Researcher: The target is a helix-turn-helix type 11 domain-containing protein from Gammaproteobacteria.

Target sequence: MTALSKTRSSFYRRLYVAHLIDQGITSIPALVKATGMPRRTAQDTLTALEELHIECRFIAEPGQRHNIGHYAIENWGPIDPQWVGDHAHQLREALDYPPIDSV

Starting minibinder: VRRMSFREAIELLFRLMAEEGMSSEEAAAEARRRAGNPEIVEMARIYLEKLGIRSLYEFRRRAQ

Here is the predicted structure of the unmutated complex.
């Protein structure tokens, strides 16, 4: 089994995380729960999406503390979300993340 | 050396291969030398390989 390079892993993780957000996994705690990644990794991955021109915005809940809300992908830029969705299981397996339940 | 955008990296790779006649490996090595952030070139290369995008016009069409 060939280990992924650091750059390839980071790239796949950005794609997979953006996909999960589109599937309704839209908070850092939810991303951590779904993938097992460290919280800092989830935060860094979300910040890194803009480097691929993926526009991800945090939408704060009205009347809540600043850190309560959810992320949304507003624009995938040059990345084809259909391809990412079609290959999500391959990205997941390459990252060695557990399968996602339907919820 | 200035940081390169993801779009710029893809376009540079295509130009080096199509206009300079470089192999994929030669083009990637040259683009990495020009980029202040060479990891962006590696990501661009991986994306092109995985998607099978064979020309700059296909990439530009998708990026619109």
């Amino acid at each position: 089994m060939t280990a992924l390079s650091k750059t390839r892993s980071s790239f796949y993780r950005r794609l997979y995380v953006a996909h999960l957000i589109d599937q309704g996994i839209t908070s850092i705690p939810a991303l951590v729960k779904a993938t097992g990644m460290p919280r800092r990794t989830a935060q860094d991955t979300l910040t890194a999406l803009e480097e691929l021109h993926i526009e991800c915005r945090f939408i704060a809940e009205p009347g809540q503390r600043h850190n309560i809300g959810h992320y949304a992908i507003e624009n995938w830029g040059p990345i084809d979300p259909q391809w990412v969705g079609d290959h999500a299981h391959q990205l997941r397996e390459a990252l060695d993340y557990p399968p996602i339940d339907s919820v | 050396v200035r940081r390169m955008s993801f779009r710029e990296a893809i376009e540079l790779l295509f130009r080096l291969m199509a206009e300079e006649g470089m192999s994929s490996e030669e083009a990637a090595a040259e683009a990495r030398r020009r980029a202040g952030n060479p990891e962006i070139v590696e990501m661009a290369r991986i994306y092109l390989e995985k998607l099978g995008i064979r020309s700059l016009y296909e990439f530009r069409r998708r990026a619109q």

Modeller: All structures and binding effects here are computed predictions, not measurements.

Researcher: If we introduce I40->K into the binder, should we expect improvement?

Modeller: No, expect a large decline. I40, in helix 3, rests against target E51. Lysine might seem a natural partner for glutamate, but this variant has no reliable pose to explain its drop.

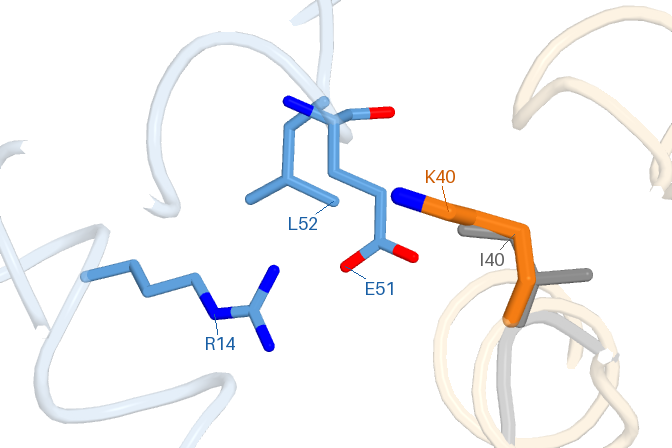
I40->K overlaid on the earlier pose near target R14, E51 and L52, with the old side chain gray, the new orange and target residues blue. Throughout, dashed lines are the polar contacts of just the one model drawn; the description keeps to bonds found in a majority of the models.

Researcher: How does L51->F + F59->W + A63->Q fare against the starting design?

Modeller: It is predicted to fare better and becomes the incumbent. Binder position 51 still meets target W83, while 59 and 63, in helix 4, still meet target P78. Larger side chains may cover those rings more fully, though no single substitution can be credited.

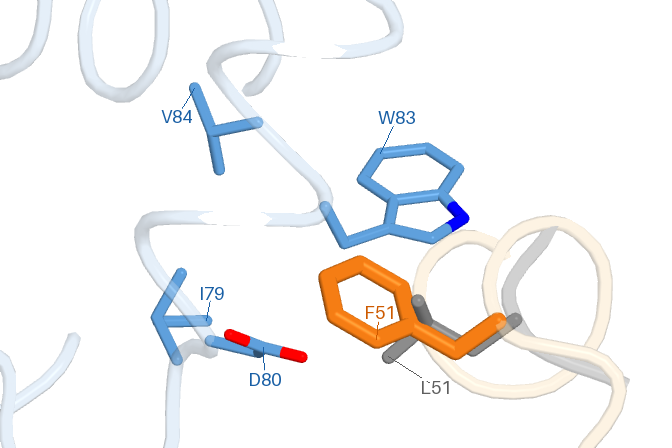
L51->F beside target I79, D80, W83 and V84.

Researcher: Any binding benefit from K50->L?

Modeller: Yes, a large predicted benefit, and it is carried forward. Leucine keeps lysine's contacts with target Y12 and W83 and adds F11, while neighbouring binder F51 reaches target I79. This aromatic patch probably prefers a hydrocarbon to a charge.

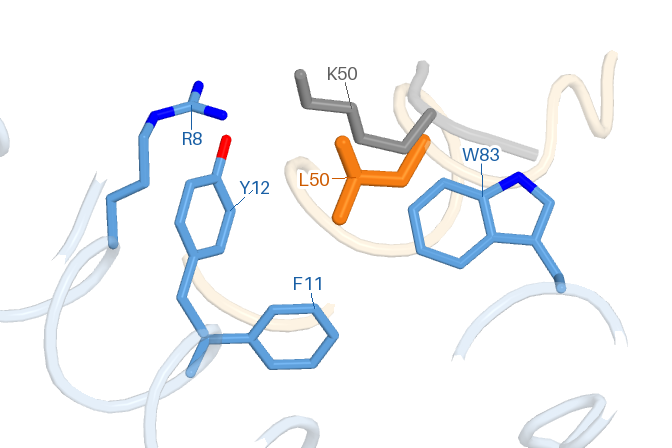
K50->L among target R8, F11, Y12 and W83.

Researcher: Is the A9->L variant predicted to be the better binder?

Modeller: No, predicted comparable, so the incumbent stays. Contacts shift elsewhere, but neither side chain at this helix 1 position steadily touches the target.

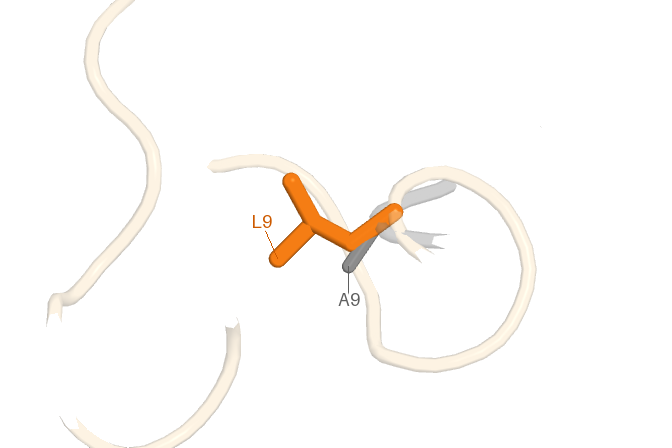
A9->L, with no target residue close enough to draw.

Researcher: Does S55->T make the association less stable?

Modeller: No, the modelled association becomes more stable, giving a new incumbent. Serine in helix 4 has no lasting contact, and threonine only grazes target P78 and D80. The gain may be indirect: among several shifts, binder W59 picks up target H53 and G77, although binder R3 loses its salt bridge to target E51.

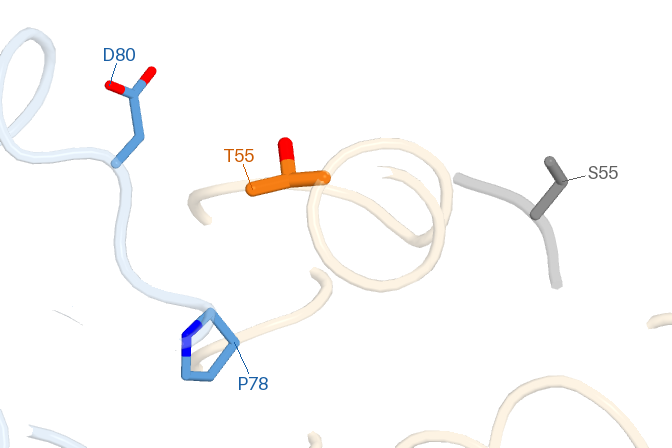
S55->T near target P78 and D80, with the old binder overlaid on the new pose.

Researcher: Does L50->I leave binding unchanged?

Modeller: Yes, essentially unchanged in the prediction, and leucine stays. Both isomers lie against target W83, which seems to accept either shape.

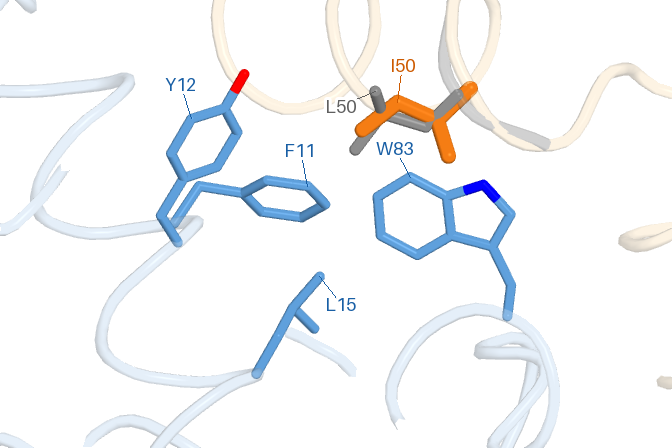
L50->I among target F11, Y12, L15 and W83.

Researcher: Should we expect E49->Q to improve the binder?

Modeller: No, expect no meaningful change, so E49 remains in helix 3. Its salt bridge with target R8 gives way to a glancing contact, suggesting that the charge pair contributes little.

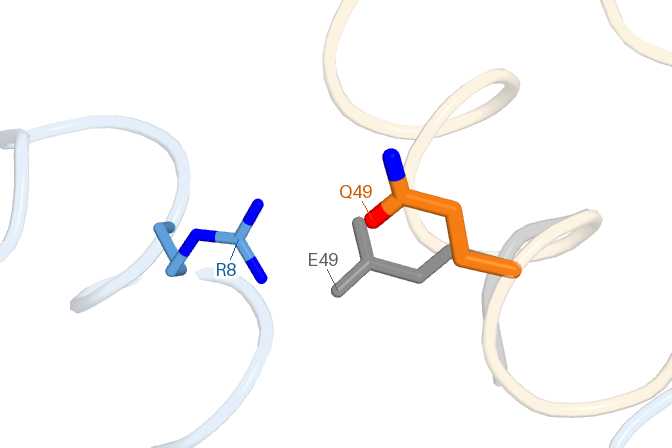
E49->Q beside target R8.

Researcher: How does I46->Y + F51->V + T55->N compare with the incumbent?

Modeller: It is predicted to fare far worse and is dropped. Binder Y46 adds target T7 to R8 and F11, but V51 gives up target I79 and D80, and N55 has no steady partner. Binder Y47 also loses its hydrogen bond to the target's P78 backbone. A loosened hold on that loop may be responsible, but the substitutions cannot be separated.

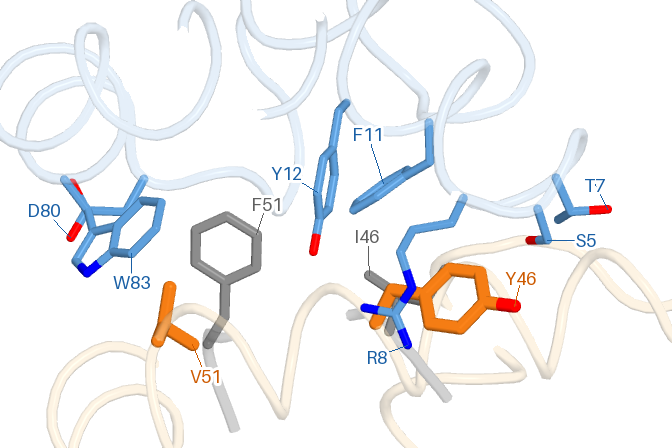
I46->Y + F51->V near target T7, R8, F11, D80 and W83.

Researcher: Does W59->N bring any benefit?

Modeller: None, it is a major predicted liability. Tryptophan spans target H53, G77 and P78, whereas the small, polar asparagine holds none of them. Binder R62 also loses its hydrogen bond to the target's G77 backbone. The broad ring, which stays, appears to anchor helix 4.

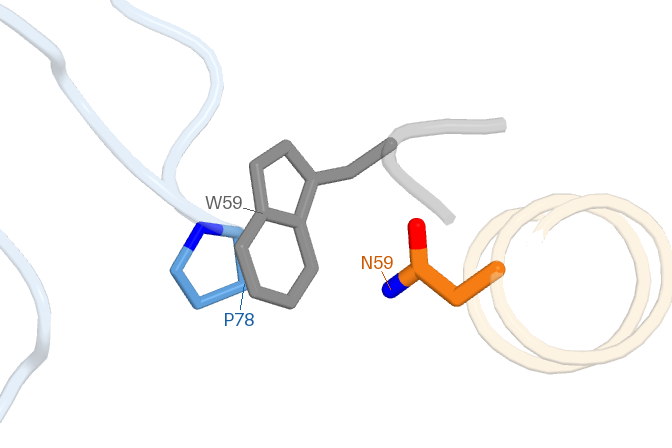
W59->N near target P78, with the old binder overlaid on the new pose.

Researcher: Is E39->I + I40->M + E49->D predicted to bind better?

Modeller: No, predicted far worse, and the incumbent stands. I39 removes a like charge near target E51, which binder M40 still touches, but the shorter D49 no longer bridges to target R8. Binder W59 also slips off target H53 and G77. Since E49->Q tolerates losing the bridge, that loss alone is an unlikely explanation.

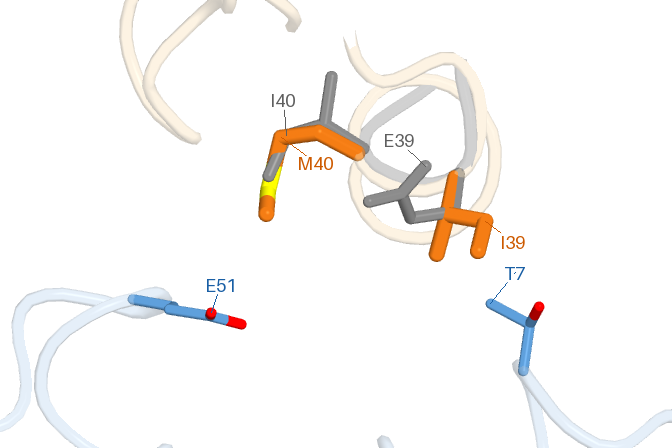
E39->I + I40->M near target T7 and E51.

Researcher: Does R7->K + Y47->F + F51->L destabilize the association?

Modeller: Yes, it is computed to be much less stable, so none is kept. Binder K7 preserves the backbone hydrogen bond with target H53. Lacking tyrosine's hydroxyl, F47 in helix 3 loses the hydrogen bond and packing with target P78, while L51 loses target D80. Either loss could matter.

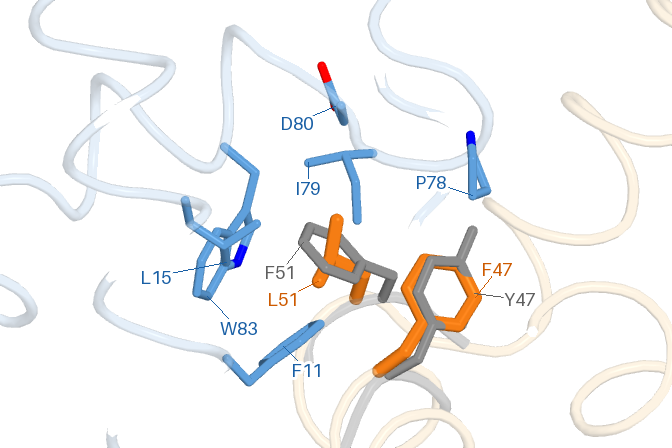
Y47->F + F51->L near target F11, P78, I79, D80 and W83.

Researcher: Is binding unchanged by E49->F + L50->F + R62->W?

Modeller: No, predicted binding falls sharply, and the variant is set aside. F49 forfeits the salt bridge to target R8, F50 touches target Y12 as well as W83, and W62 trades the hydrogen bond to target G77 for packing against N75 and G77. The added rings may fit poorly, but the contacts identify no single cause.

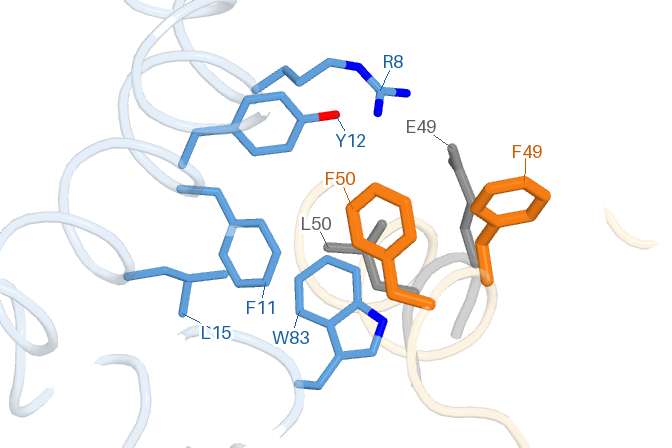
E49->F + L50->F near target R8, F11, Y12 and W83.

Researcher: If we introduce R7->E, should the binder improve?

Modeller: No, expect a steep decline, so arginine stays in helix 1. Glutamate still hydrogen-bonds to target H53, but binder F6 and W59 both lose that histidine. Reversing the charge may unsettle the surrounding packing.

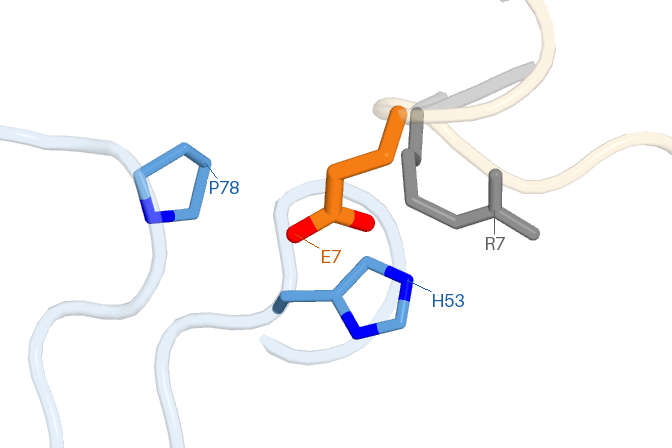
R7->E beside target H53 and P78.

Researcher: Briefly, how does E42->L fare?

Modeller: About equally in the prediction, leaving the incumbent in place. Either side chain leans from helix 3 onto target T7, so the charge seems dispensable.

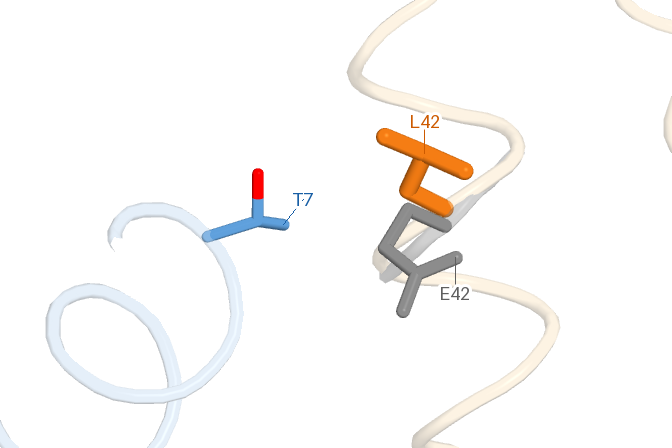
E42->L beside target T7.

Researcher: Any gain from F6->H + L50->A + F51->Y?

Modeller: None, it is predicted to be a severe liability and is discarded. In the incumbent, F6 in helix 1 nestles among target F11, L52, H53 and P78, while binder L50 and F51 cover target W83. Smaller or more polar side chains plausibly weaken both patches, but the variant cannot be placed with confidence.

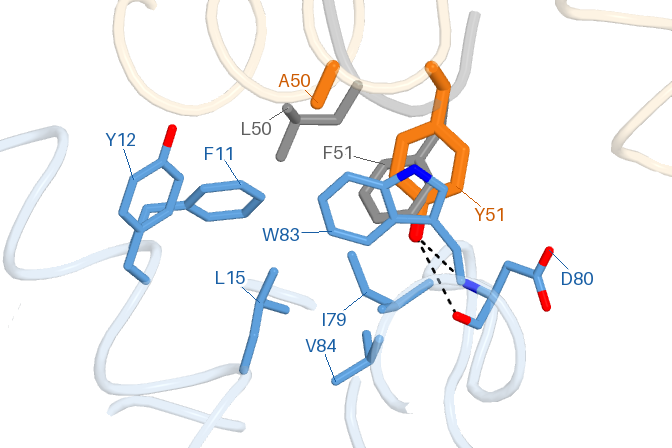
L50->A + F51->Y near target F11, Y12, I79 and W83.

Researcher: Is R7->Y + F51->H + Q63->A predicted to be the better binder?

Modeller: No, predicted much worse, so the incumbent holds. Y7 rests on target H53 and P78 without arginine's backbone hydrogen bond. H51 bonds to the target's D80 backbone but loses I79, and binder position 63 has no steady contact either way. Binder W59 loses target H53 and G77, so the new polar contacts may not repay the lost packing.

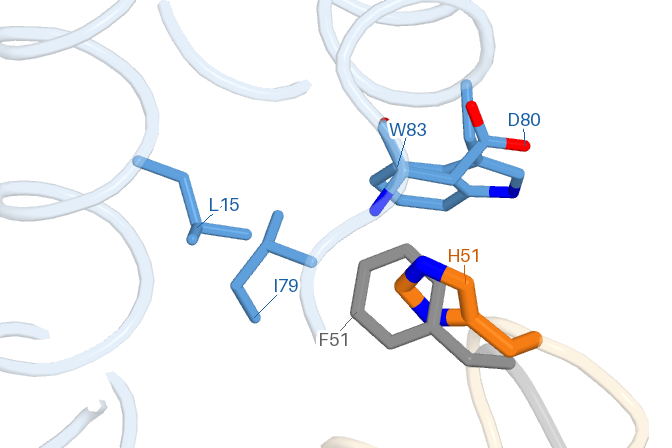
F51->H among target L15, I79, D80 and W83.

Researcher: Does E39->D make the association less stable?

Modeller: No, modelled stability is about the same, and E39 stays. Glutamate in helix 3 sits near the like-charged target E51, whereas aspartate just brushes target T7. That repulsion is probably minor.

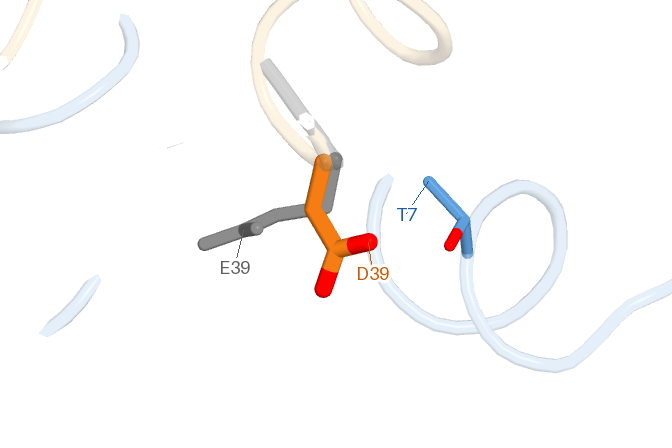
E39->D beside target T7.

Researcher: Which design is best overall?

Modeller: The one carrying K50->L + L51->F + S55->T + F59->W + A63->Q. It is predicted to bind far better than the start, with a confidently modelled interface.

Final sequence: VRRMSFREAIELLFRLMAEEGMSSEEAAAEARRRAGNPEIVEMARIYLELFGIRTLYEWRRRQQ

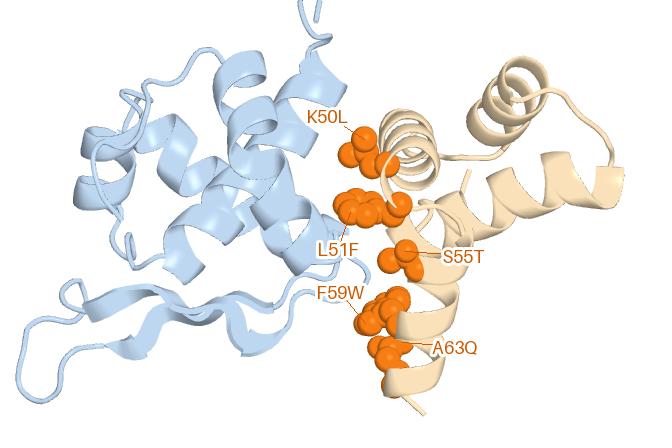
The final complex, with the target pale blue, the binder pale orange and side chains that differ from the start as orange spheres.

Researcher: What does this target want from a binder?

Modeller: The predictions favor hydrophobic coverage of target F11, W83 and the loop around P78. On the binder, single substitutions support leucine or isoleucine at 50, a broad ring like tryptophan at 59, and threonine over serine at 55. Contacts and combined substitutions suggest, less directly, keeping phenylalanine at 6 and 51, nonpolar M43 and I46, and the hydrogen bonds from Y47 and R62 to the target loop's backbone.

They disfavor lysine at binder positions 40 and 50, glutamate at 7 and asparagine at 59. The single substitutions at 9, 39, 42 and 49 make little predicted difference, so preserving the central packing looks more valuable than tuning those sites.